Designing a minibinder for a DRTGG domain

Let's begin with an isoleucine. It sits on a helix of our target, a DRTGG domain-containing protein from a Lentisphaerota bacterium, and the first and third helices of our starting minibinder both lean against it. Close by are other nonpolar side chains, bordered by aspartates and an arginine. Every structure and binding outcome here is computed, and none is measured.

Here is the target: MKIADFIEPLNCKVIHQGRNFEEIEIRHVVASDLMSDVLVVDKDQLMLVTSLPSDQVIRTADIVGIHVILVVNHKTLPESMISLAKEMDITLIQSPLPKFETCVKLGRLMNLS

And here is the 70-residue starting binder: SRARRRIRRIAEKIRELAAQEGPEGREFFRRILDAMEELLNSNASDEELQSALEYLLEEYLEFFARRRSQ

This is the structural model for those sequences.
Amino acid sequence: MKIADFIEPLNCKVIHQGRNFEEIEIRHVVASDLMSDVLVVDKDQLMLVTSLPSDQVIRTADIVGIHVILVVNHKTLPESMISLAKEMDITLIQSPLPKFETCVKLGRLMNLS
Amino acid sequence: SRARRRIRRIAEKIRELAAQEGPEGREFFRRILDAMEELLNSNASDEELQSALEYLLEEYLEFFARRRSQ
Repeated sequence: MKIADFIEPLNCKVIHQGRNFEEIEIRHVVASDLMSDVLVVDKDQLMLVTSLPSDQVIRTADIVGIHVILVVNHKTLPESMISLAKEMDITLIQSPLPKFETCVKLGRLMNLS
Repeated sequence: SRARRRIRRIAEKIRELAAQEGPEGREFFRRILDAMEELLNSNASDEELQSALEYLLEEYLEFFARRRSQ
């Protein structure tokens, strides 16, 4: 799945576009508000889906090699979070949708069975 | 091993980040990197290495949380 594939279906706003935005292929998704759950996922081409609007989300993503973060549930993103995403070249995306509905729509777009 | 490759990749990232830190941050990251080197030199299983790495990464995140409280 490309990032562009879910922008309209999930009513997204792109807050920061990383350098490889159009080339990123997403093959796996972790959905959690607990960064301990994210730290244990050892998969390439991983997108993080979370409702936690925090700098720790960006730092977790950076250290484990996640380059795409989708923040759901209408969360307002702190300026410090946005600045850190820019610094670490992480694509940061916002959606108004709840986490479960987001995961269902992503699953359909990714042809998960 | 896959766990050892992950530890090496993360250690490289931490070395890059340490170059941007002041003395306190560099000392903290040095301790994290030393612990990772000990893990790489151990006979631990992949499961044990992953658990130890997760512990170290939680400490890494906590460092930034504490720095914000000052």

That isoleucine is target Ile63, met by binder Ile10, Lys13 and Ile14 from helix 1 and Tyr60 from helix 3. Helix 1 also supplies salt bridges, from Arg2 and Arg6 to target Asp42 and from Lys13 to target Asp62. Helix 3 lays Leu57, Leu61 and Phe64 across the surface between target Leu39 and Arg59. Each variant mutates the binder, starting from the best design so far, and is judged against that design.

Variant 1. We start with Arg9Pro, Lys13Glu and Arg68Gln, which together are predicted to weaken binding greatly. No reliable bound arrangement emerges, so we must reason from the old contacts. Both arginines only graze the target, but proline probably disturbs helix 1, and glutamate at position 13 would face target Asp62 with a like charge. We keep the starting design.

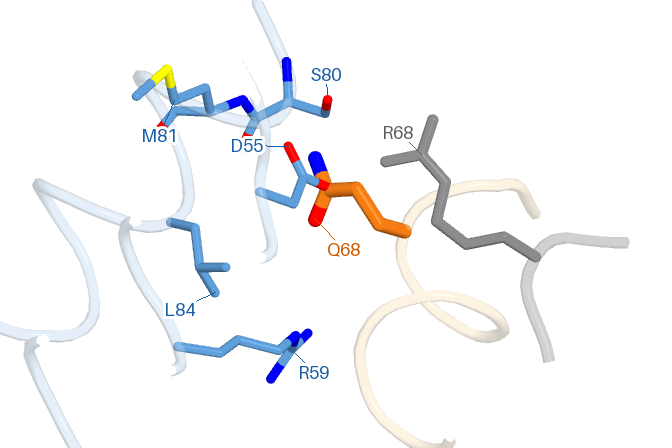
Arg68Gln is overlaid on the earlier design's pose, with the old side chain gray, the new one orange, and target residues including Asp55 and Arg59 blue. In every panel, a dashed line is a polar contact in that particular model; the text counts only contacts that most of the models share.

Variant 2. With Arg2Lys, Lys13His and Arg68Tyr, the predicted effect is strongly negative. The binder cannot be placed with confidence. Histidine is short and mostly neutral, so it may fail to replace the lysine's salt bridge to target Asp62, though the other mutations could contribute.

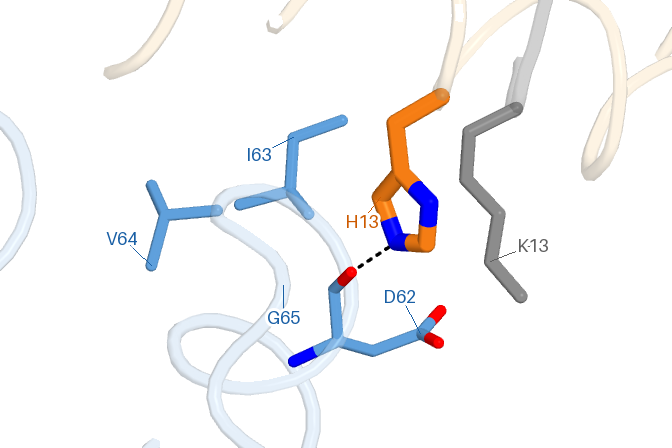
Lys13His is shown beside target Asp62, Ile63, Val64 and Gly65.

Variant 3. Ile32Leu, alone in helix 2, is predicted to strengthen binding. Neither side chain has a lasting contact with the target, so the interface doesn't explain this. Perhaps leucine, which suits a helix better, steadies the binder's own fold. We carry it forward.

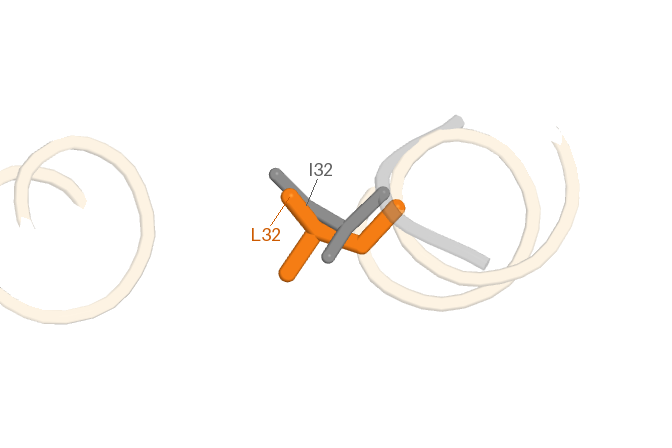
Ile32Leu is shown, with no target residue near enough to draw.

Variant 4. Moving to helix 3, Leu57Met and Tyr60Gln are predicted to weaken binding sharply. The leucine rests against target Leu39 and the tyrosine against target Ile63, and without them no convincing complex forms. Trading a broad ring for a polar amide plausibly removes nonpolar cover, but we can't separate the two changes. Neither stays.

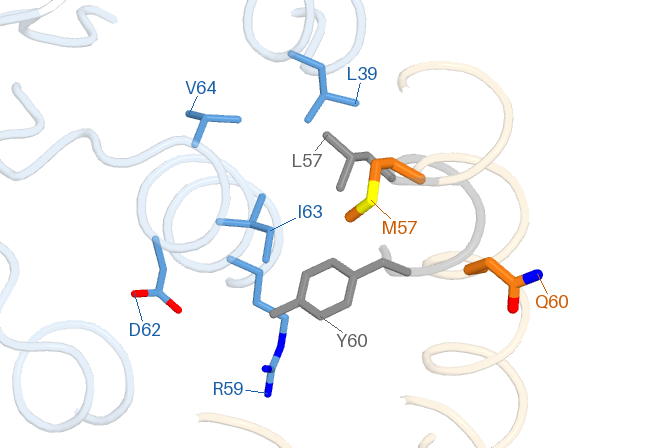
Leu57Met and Tyr60Gln are overlaid on the earlier pose near target Leu39, Arg59 and Ile63.

Variant 5. For Leu57Trp with Phe64Asp, the predicted effect is very negative, and the binder's position is uncertain. Tryptophan may be too bulky for the leucine's place at target Leu39. You might expect aspartate to pair with target Arg59, but the phenylalanine it replaces lies against that arginine, and a small acid offers little packing surface.

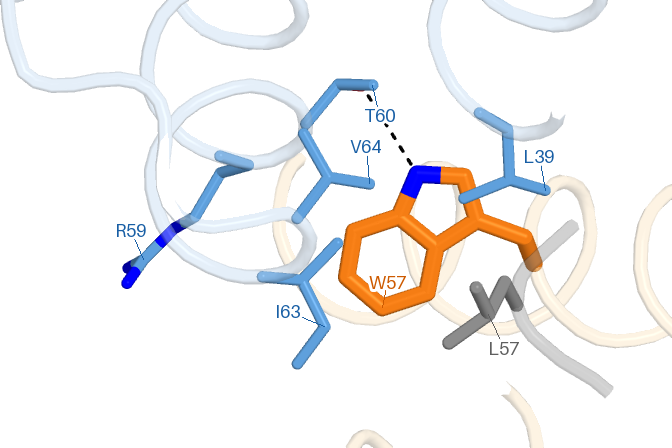
Leu57Trp appears with target Leu39, Arg59, Thr60, Ile63 and Val64.

Variant 6. Leu17Phe and Ala65Leu are predicted to weaken binding substantially. Both positions are peripheral: binder Leu17 brushes target Asp62, Ile63 and Met88, and Ala65 just reaches target Gln56. The larger side chains yield no dependable docking, perhaps because they crowd the interface or the binder's own helices.

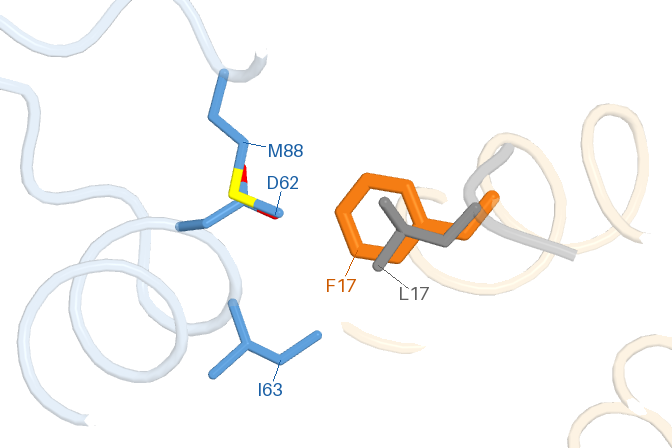
Leu17Phe is drawn with target Asp62, Ile63 and Met88.

Variant 7. Now take Arg9Asp by itself: the predicted effect is negative. This helix 1 arginine only skims target Asp42, and the aspartate holds no steady contact. Charges act at a distance, though, so swapping attraction for repulsion near Asp42 is a likely cause. The arginine stays.

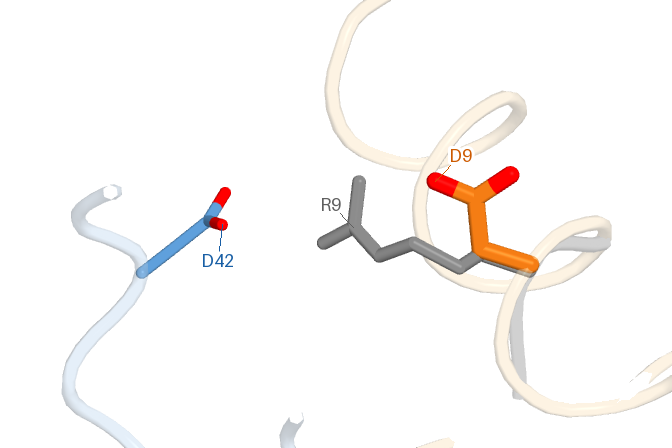
Arg9Asp is shown with target Asp42.

Variant 8. Lys13Arg together with Glu58Met is predicted to strengthen binding greatly. Arginine preserves the salt bridge to target Asp62 and the packing against Ile63. On helix 3, glutamate hardly reached target Ser36 and Leu39, whereas methionine settles against both. Replacing a charge with a flexible nonpolar chain beside a leucine is an appealing explanation, although neither mutation is tested alone. Both join the best design so far.

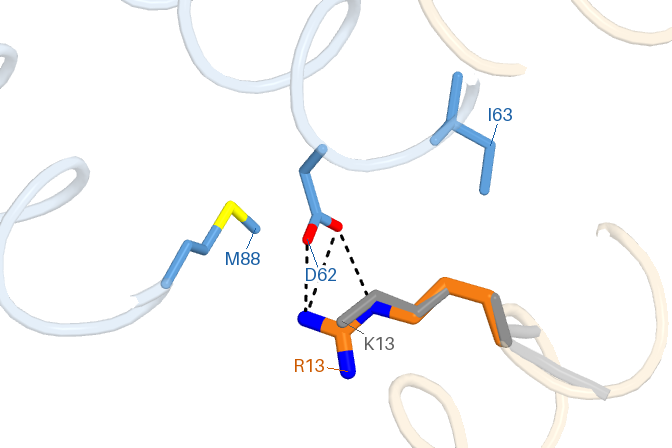
Lys13Arg appears alongside target Asp62, Ile63 and Met88.

Variant 9. Leu57Gln, Leu61His and Ala65Lys have a strongly negative predicted effect. Beforehand, binder Leu57 touches target Leu39, while Leu61 lies against target Gln56 and Arg59 and makes a backbone hydrogen bond with Gln56. Afterward, there is no trustworthy pose to inspect. This face of helix 3 has probably become too polar, and we leave these mutations behind.

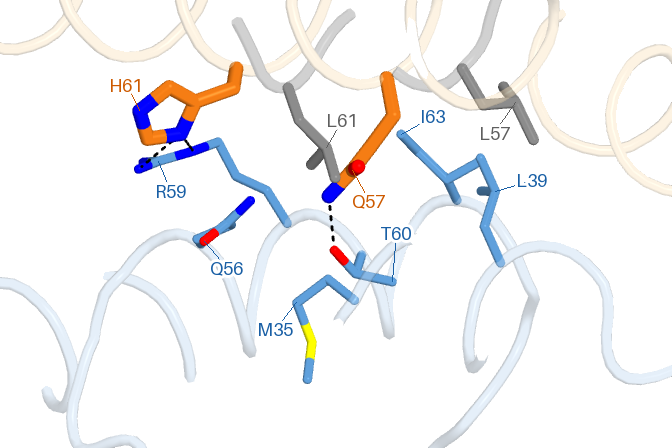
Leu61His and Leu57Gln are shown among target residues including Leu39, Gln56 and Arg59.

Variant 10. When we combine Glu54Arg and Arg68Ala, the predicted effect is positive. The glutamate simply rested on target Val40. Arginine keeps that contact, packs against target Ser36, and hydrogen-bonds to its side chain and backbone, acting as a donor where glutamate cannot. Alanine at the far end of helix 3 gives up only a glancing contact with target Asp55. The new bonds may explain the gain, and both mutations go forward.

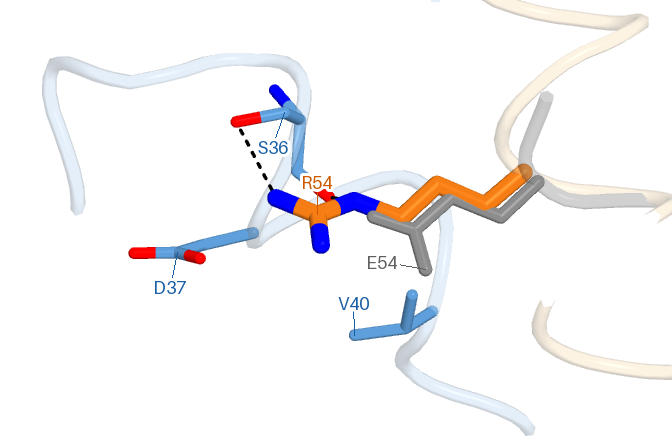
Glu54Arg is drawn with target Ser36, Asp37 and Val40.

Variant 11. Arg6Tyr, Ile14Val and Gln50Thr are predicted to strengthen binding. Tyrosine loses the salt bridge to target Asp42 but still lies against it, keeps the hydrogen bonds to the backbone of target Leu39 and Val41, and adds packing on Val40. Binder Thr50 also meets Val40, where glutamine only brushed Asp42, and Val14 stays on target Ile63. Meanwhile, binder Arg9 gains a hydrogen bond to the backbone of target Val64. Better coverage of Val40 may be what helps, and we keep all three.

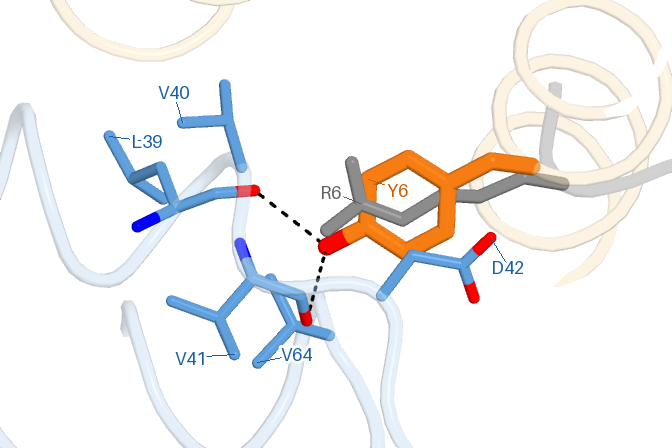
Arg6Tyr is shown with target Leu39, Val40, Val41, Asp42 and Val64.

Variant 12. Arg2Lys and Arg9Lys leave predicted binding essentially unchanged. Both arginines now form salt bridges with target Asp42, and neither lysine does. Position 2 also loses its hydrogen bond to that residue's backbone, while position 9 keeps its bond to target Val64. Nearby positive charge may be sufficient here. With nothing gained, we retain the arginines.

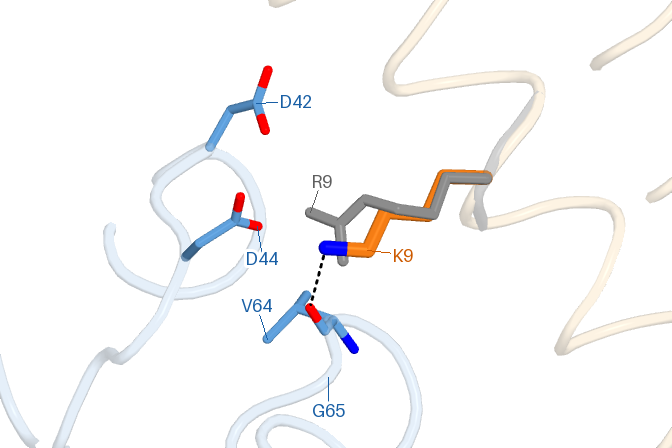
Arg9Lys appears with target Asp42, Asp44, Val64 and Gly65.

Variant 13. Ile10Trp with Leu61Gln is predicted to weaken binding severely. Tryptophan still touches target Ile63, and glutamine keeps the leucine's contact with target Arg59 while hydrogen-bonding to Arg59, Thr60 and the Gln56 backbone. But the whole binder shifts. Its Arg2 trades its bonds to target Asp42 for one to the Leu39 backbone, which binder Tyr6 loses. Apparently, new hydrogen bonds need not repay a disturbed fit.

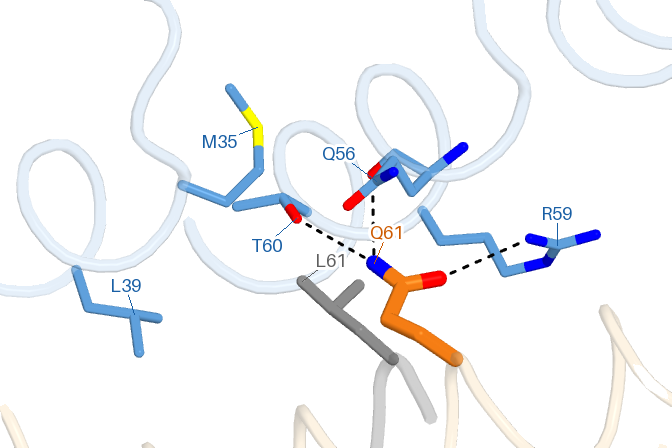
Leu61Gln is shown amid target Met35, Leu39, Gln56, Arg59 and Thr60.

Variant 14. For Ile10Trp, Arg54Thr and Phe64Ala, the predicted effect is heavily negative. Tryptophan spreads over target Leu39, Ile63 and Val64, and alanine still meets target Arg59. Threonine, however, gives up the arginine's hold on target Ser36 and Val40, along with the salt bridge it has by now formed to Asp37. Binder Arg2 again loses its bonds to Asp42, and Tyr6 its bond to Leu39. Seeing that in both tryptophan variants suggests that bulk at position 10 displaces helix 1.

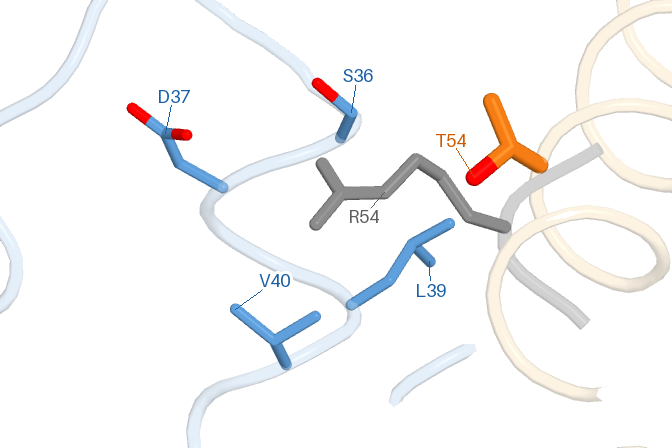
Arg54Thr is drawn beside target Ser36, Asp37, Leu39 and Val40.

Variant 15. Arg13His, Leu61Asn and Phe64Gln are predicted to weaken binding by a wide margin. Histidine stays on target Ile63 but replaces the Asp62 salt bridge with a hydrogen bond to its backbone. Asparagine bonds to target Thr60 and abandons Arg59. Glutamine still touches Arg59, but binder Tyr60 no longer does. Lost charge pairing and thinner packing probably both matter.

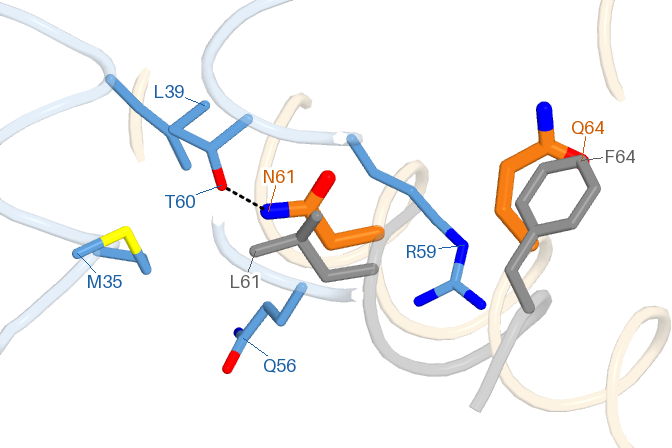
Leu61Asn and Phe64Gln appear with target residues including Gln56, Arg59 and Thr60.

Variant 16. Arg13Tyr plus Phe64Pro has a strongly negative predicted effect, with no credible bound structure. Tyrosine lacks the positive charge that pairs with target Asp62, and proline removes the aromatic ring from target Arg59 and probably distorts helix 3. We keep neither.

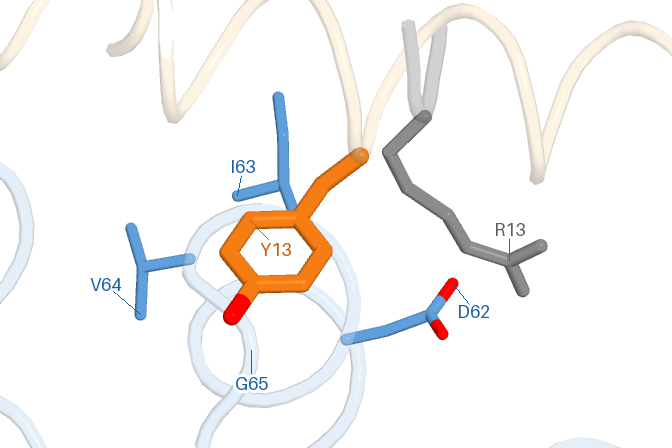
Arg13Tyr is shown with target Asp62, Ile63, Val64 and Gly65.

So our best design overall is variant 11, predicted to bind far more strongly than the start, with a confidently modelled interface. It carries Arg6Tyr, Lys13Arg, Ile14Val, Ile32Leu, Gln50Thr, Glu54Arg, Glu58Met and Arg68Ala.

Here is its sequence: SRARRYIRRIAERVRELAAQEGPEGREFFRRLLDAMEELLNSNASDEELTSALRYLLMEYLEFFARRASQ

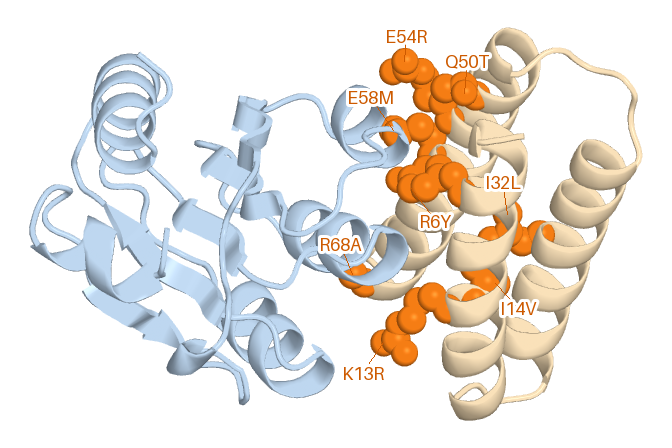
The whole final complex shows the target in pale blue and the binder in pale orange, with side chains that differ from the start as orange spheres.

What, then, does this target want? Most mutations came in groups, so our reading of each position is an inference. The predictions favor a nonpolar center, with binder Ile10, Val14 and Tyr60 around target Ile63, binder Leu57 and Met58 on target Leu39, and binder Tyr60, Leu61 and Phe64 along target Arg59. At target Val40, they favor cover from binder Thr50 and Tyr6, with the tyrosine also bonding to the neighboring backbone.

Around that center, they favor positive charge: binder Arg13 for target Asp62, binder Arg54 for target Ser36 and Asp37, and either arginine or lysine at positions 2 and 9 near target Asp42. Away from the interface, they prefer leucine to isoleucine at position 32. They argue against an acid at position 9, losing the positive charge at 13, proline in the contacting helices, large aromatics at 10, 17 or 57, and polar replacements along the nonpolar face of helix 3, even ones that make new hydrogen bonds.